The surface our binder covers is a short, largely hydrophobic helix at the start of the target chain, with a few positively charged side chains nearby. The target is galactoside O-acetyltransferase from Enterobacterales, and the binder is a helical miniprotein of 83 residues. Every structure and binding effect here comes from prediction, and none from measurement.

Here is the target sequence: MLTYFLCNLAKSVKVPLARTLINSKNLSRKKRNRLLAKSGIAFQGESTVTVPFFYEFGQISIGHNVYINAGCVFLDNAAIKIGDNSLIGPNVTLSTVGHPCDPEKRNVELISAPITLGNNVWLGAGVVILPGVTIGENSIIAANSVVNADVPKNVMYAGAPAIFKRHL

And here is the starting binder: SREVARAYRQLTAAMRAVGLDDLLDALARAVAGAREIREFDRALVAFLERVGRDNPEFVADFRRYSREAQRSGLSAFDYFERQ

The binder's Met15, Val18, Leu20 and Val51 cover a patch formed by the target's Leu6, Cys7, Leu9 and Ala10. Binder residues Phe58, Phe62 and Tyr65 gather around target Phe5, while Phe77 and Phe80 meet target Leu2. Among the polar contacts, the binder's Asn55 hydrogen-bonds to the backbone of target Asn8, and its Glu57 pairs with target Arg34. Each round makes substitutions in the best design so far, which we call the reference.

Round one makes G52W, in the binder's third helix, and is predicted to weaken binding severely. Gly52 only grazes target Leu9, and with tryptophan there the model cannot place the binder reliably. The likely reason is that a large indole ring finds no room where there was no side chain.

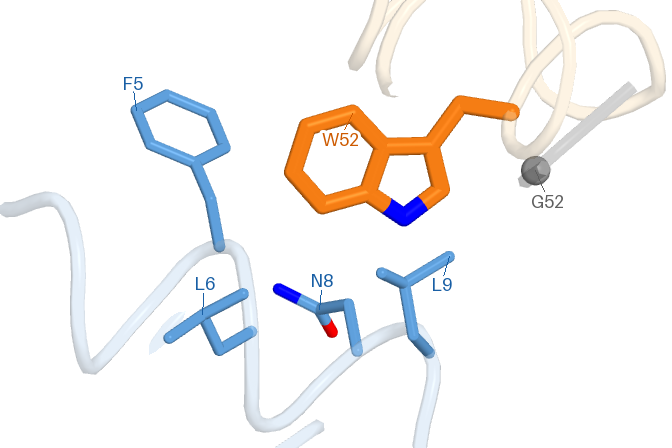
G52W beside target Phe5, Leu6, Asn8 and Leu9, with the old residue in gray, the new one in orange and the target's residues in blue. Throughout, dashed lines are the polar contacts of just the one model drawn; the description keeps to bonds found in a majority of the models.

Round two, A17E in the first helix, outperforms the reference in silico. Alanine hardly reaches the target's Leu17, whereas glutamate rests against it. Glutamate has two methylene groups before its charged tip, and these probably cover the leucine while the charge stays in water. This variant becomes the reference.

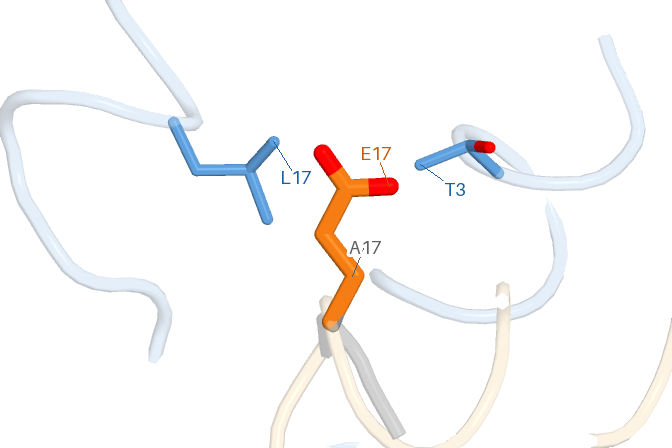
A17E with target Thr3 and Leu17.

In round three, F80L in the fifth helix leaves predicted binding about the same. Like phenylalanine, the leucine lies against target Leu2, and it adds contact with target Phe5 and a backbone hydrogen bond to Leu2. Meanwhile binder Tyr65 loses target Met1, so gains and losses may cancel. The reference keeps Phe80.

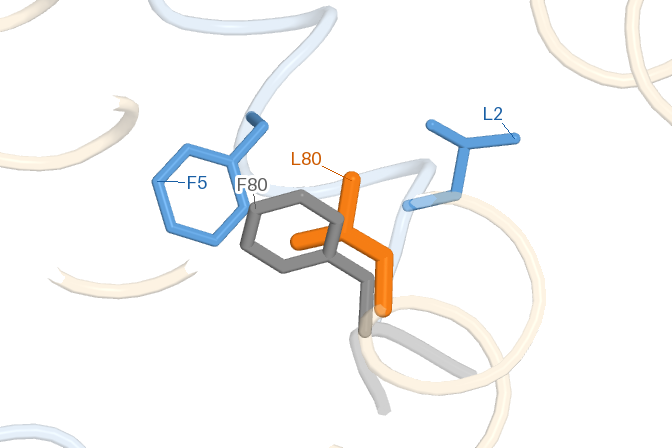
F80L with target Leu2 and Phe5.

Round four combines V18A with F80L, and the pair is inferior by the score. Leu80 makes the same contacts as in round three, where it is neutral, so suspicion falls on position 18 in the first helix. Alanine still meets target Leu6 and Cys7, but with two fewer methyl groups it presumably fills the space less well.

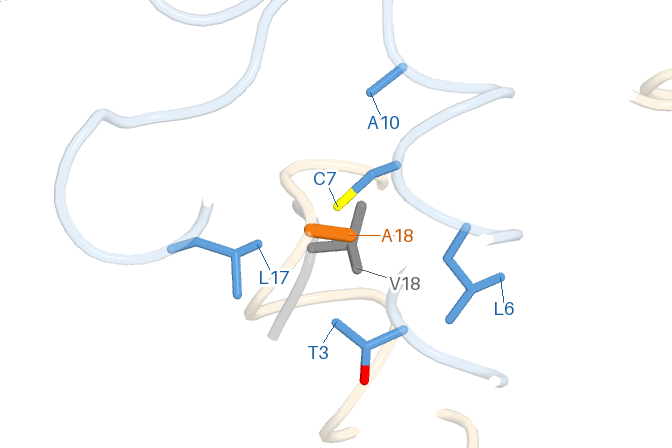
V18A among target Thr3, Leu6, Cys7, Ala10 and Leu17.

With L20F and Y65F, round five is predicted to diminish binding. Position 20, in the second helix, still covers target Leu6, Leu9 and Ala10, and position 65, in the fourth, still covers Met1 and Phe5. The contacts do not explain the loss, and we cannot separate the added ring from the missing hydroxyl.

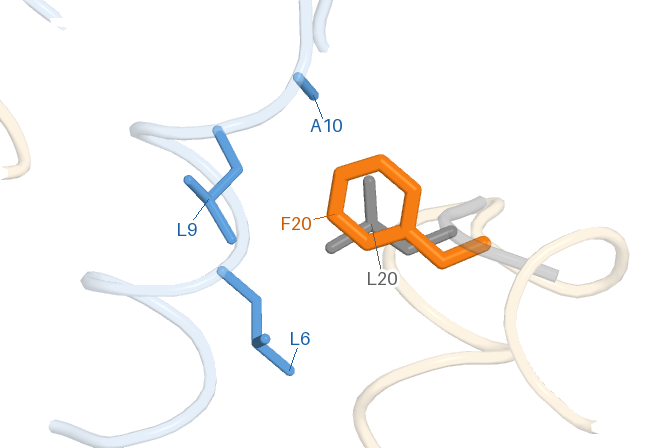
L20F with target Leu6, Leu9 and Ala10.

Round six tries N55Q, in the loop after the third helix, and comes out level by the score. Glutamine carries the same amide one carbon farther out. It gives up the hydrogen bond to the backbone of target Asn8 and only brushes Asn8 and Leu9. That bond may be worth little, perhaps because water can replace it. Asn55 stays.

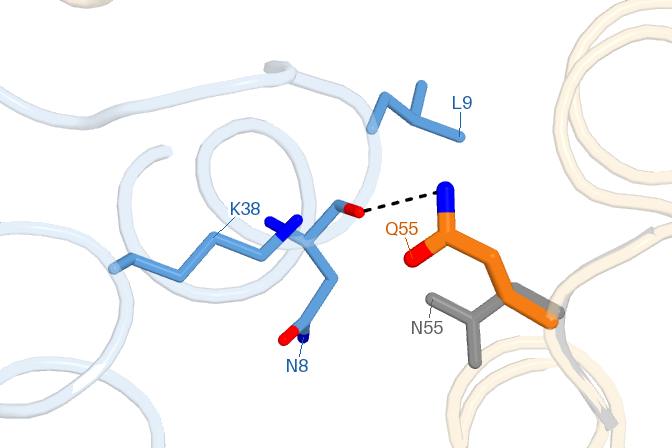
N55Q near target Asn8, Leu9 and Lys38.

T12D and F80L, in round seven, perform much like the reference in silico. Neither threonine nor aspartate at position 12, in the first helix, makes a lasting contact with the target. Leu80 keeps hold of target Leu2, and binder Tyr65 again loses target Met1. Neither substitution is carried forward from this round.

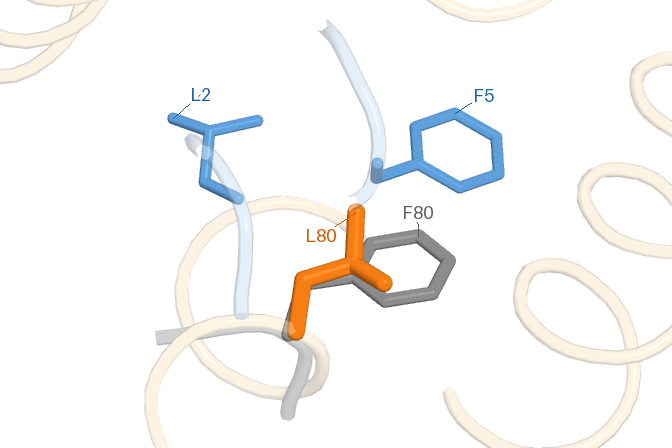
F80L beside target Leu2 and Phe5.

Round eight brings V51L and Y65V, and by the model the variant is about as likely to bind as the reference. Leucine takes over valine's contact with target Leu9, and Val65 keeps target Phe5 while losing Met1. Both positions seem to tolerate another hydrophobic side chain, although opposing effects could be hidden in the pair. The reference is unchanged.

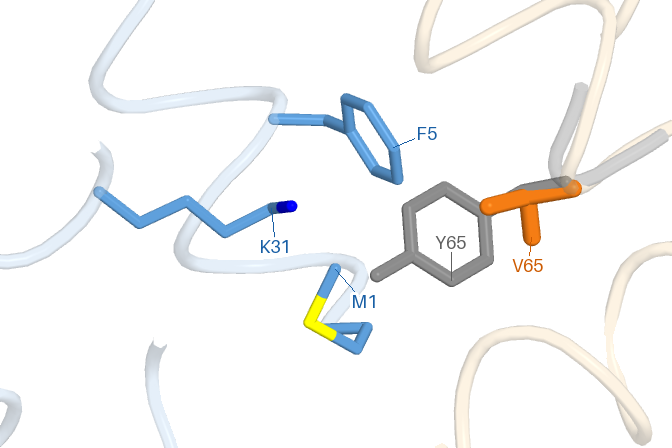
Y65V with target Met1, Phe5 and Lys31.

For round nine, F58H in the fourth helix, the prediction is essentially no change. Histidine lies against target Phe5 and Leu9 as phenylalanine does, and also contacts Asn8. A more polar flat ring apparently does the same job, and we keep Phe58.

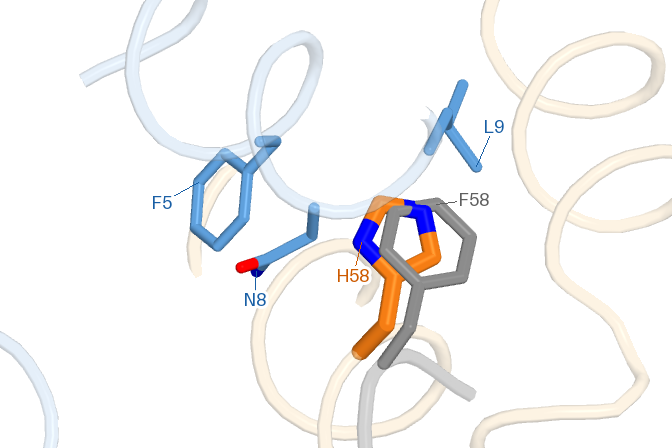
F58H with target Phe5, Asn8 and Leu9.

Round ten makes V18Y, and the design is far less likely to bind, by the model. Valine sits against target Leu6 and Cys7, but with tyrosine no dependable arrangement of the complex emerges. A site that suits a compact, branched side chain is probably too tight for a phenol ring.

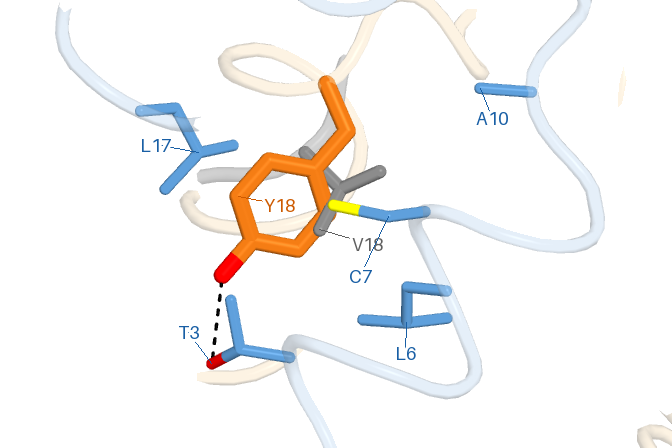
V18Y among target Thr3, Leu6, Cys7, Ala10 and Leu17.

Round eleven pairs F62A with F80L and is predicted to boost binding. In the reference, Phe62 only skims target Phe5, yet the smaller alanine settles against it. Leu80 touches target Met1 and Leu2 lightly, where Phe80 lay firmly on Leu2. Elsewhere, binder Ala14 gains target Leu2 and binder Leu48 gains Phe5. Binder Arg64 is no longer close to the like charge of target Lys31, and Tyr65 loses target Met1.

Since F80L alone is neutral, F62A appears to make the difference, though it may need Leu80 alongside it. One plausible reading is that removing bulk lets the target helix seat more deeply. Both substitutions enter the reference.

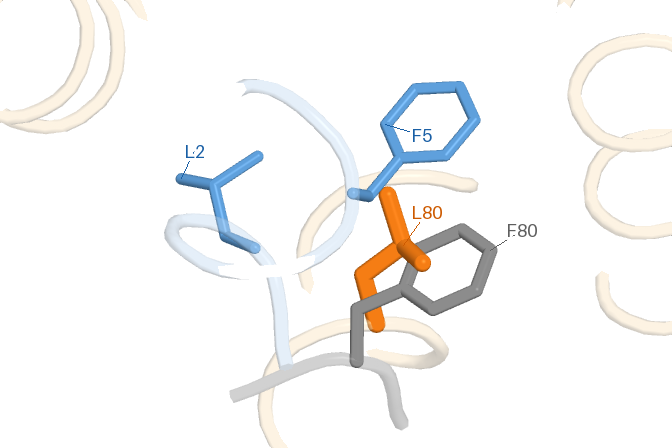
F80L shown with target Leu2 and Phe5.

Round twelve introduces M15W, V18M, L20M and G52D, and it underperforms badly in silico. The original residues line target Leu6, Cys7, Leu9 and Ala10, with Met15 and Gly52 making only light contact. The variant has no trustworthy placement. Extra bulk and a charge beside this hydrophobic patch could both hurt, but we cannot single out one substitution.

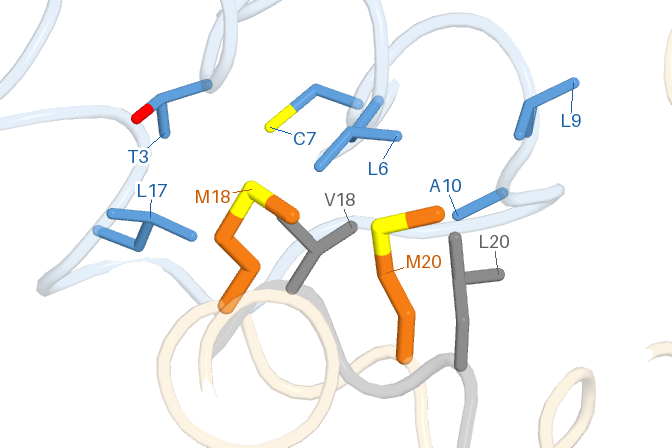
V18M and L20M with target Leu6, Cys7, Leu9 and Ala10.

In round thirteen, V18L is far inferior by the score. Leucine still contacts target Leu6 and Cys7, but binder Ala14 loses target Leu2, which suggests that the longer side chain nudges the helix out of place. Taken with alanine and tyrosine, this points to a site closely matched to valine's size and shape.

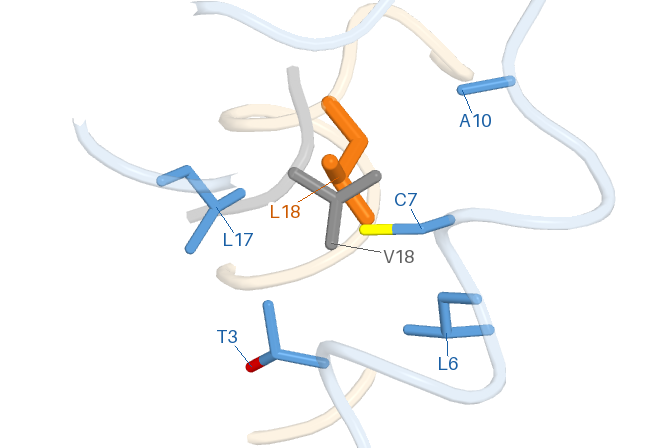
V18L among target Thr3, Leu6, Cys7, Ala10 and Leu17.

A14P, E17D, E57R and E81N make up round fourteen, and together they are predicted to diminish binding sharply. In the reference, Ala14 meets target Leu2, Glu17 meets target Leu17, Glu57 forms a salt bridge with target Arg34, and Glu81 grazes Leu2. The variant cannot be positioned with confidence, so we have only chemistry to go on. Proline may disrupt the first helix, aspartate has less reach than glutamate, and arginine would face another positive charge.

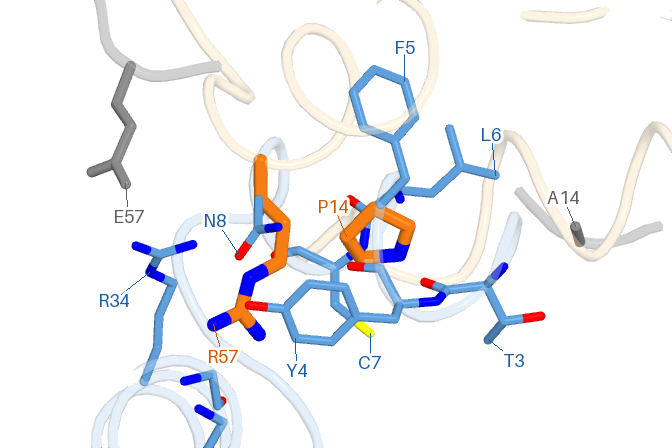
A14P and E57R, with the variant laid onto the earlier design's pose, near target residues including Thr3, Leu6, Lys31 and Arg34.

Round fifteen, F58M, underperforms the reference in silico. Methionine keeps the contacts with target Phe5, Asn8 and Leu9. Target Lys31 gains a salt bridge with binder Asp61 but also comes close to binder Arg64, so the contacts give no clear explanation. Because histidine is tolerated here in an earlier reference, a flat ring may suit this site better than a flexible chain.

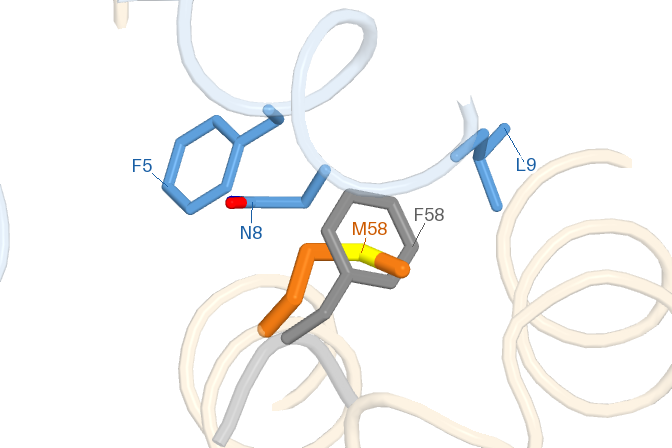
F58M, with the old binder laid onto the new pose, beside target Phe5, Asn8 and Leu9.

Round sixteen makes R29A, L74V, A76F and F77V, and the set is predicted to strengthen binding. Position 29 in the second helix and position 74 in a loop have no stable target contact before or after. In the fifth helix, the new Phe76 reaches target Phe5, which alanine did not, while Val77 retains only a trace of Phe77's contact with target Leu2. Moving the ring one position along may enclose Phe5 better, but no variant isolates that effect. All four substitutions are kept.

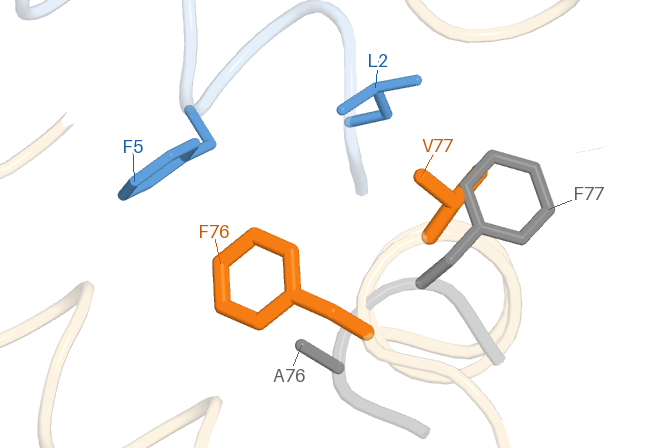
F77V and A76F with target Leu2 and Phe5.

That gives us the best design of the series, which carries A17E, R29A, F62A, L74V, A76F, F77V and F80L. It is far superior to the start by the score, and its interface is predicted with confidence.

Here is its sequence: SREVARAYRQLTAAMREVGLDDLLDALAAAVAGAREIREFDRALVAFLERVGRDNPEFVADARRYSREAQRSGVSFVDYLERQ

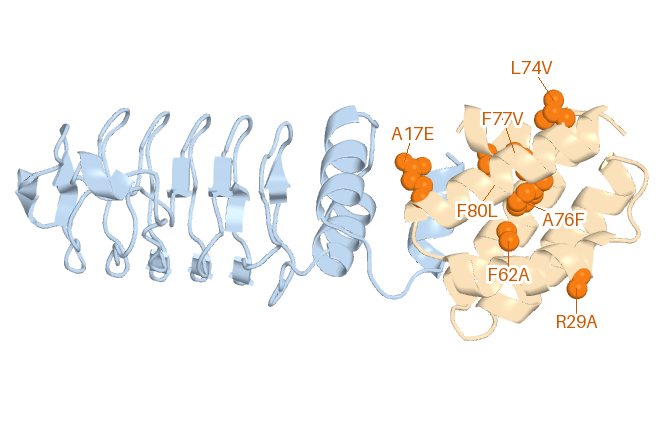
The whole final complex, with the target in pale blue, the binder in pale orange and the side chains that differ from the start as orange spheres.

So what does this target want from a binder? The predictions favor a closely fitted hydrophobic groove around its first helix. Target Phe5 is enclosed by binder Leu48, Phe58, Ala62, Tyr65 and Phe76, with a ring preferred at 58 and, alongside Leu80, a small side chain at 62. Target Leu2 is held by binder Ala14, Leu80 and Glu81, with backbone hydrogen bonds from Leu80 to target Met1 and Leu2. The patch from target Leu6 to Ala10 takes the binder's aliphatic Val18, Leu20 and Val51, and valine is favored over every alternative tried at 18.

At the edges, the predictions favor glutamate at binder position 17, against target Leu17. The best design also keeps the salt bridge from its Glu57 to target Arg34, while the hydrogen bond from Asn55 appears dispensable. What the predictions argue against is resizing Val18, putting bulk at Gly52 or placing methionine at 58. Less certainly, since these come only in combinations, they also disfavor a ring at 20, a charge at 52, proline at 14 and a positive charge at 57.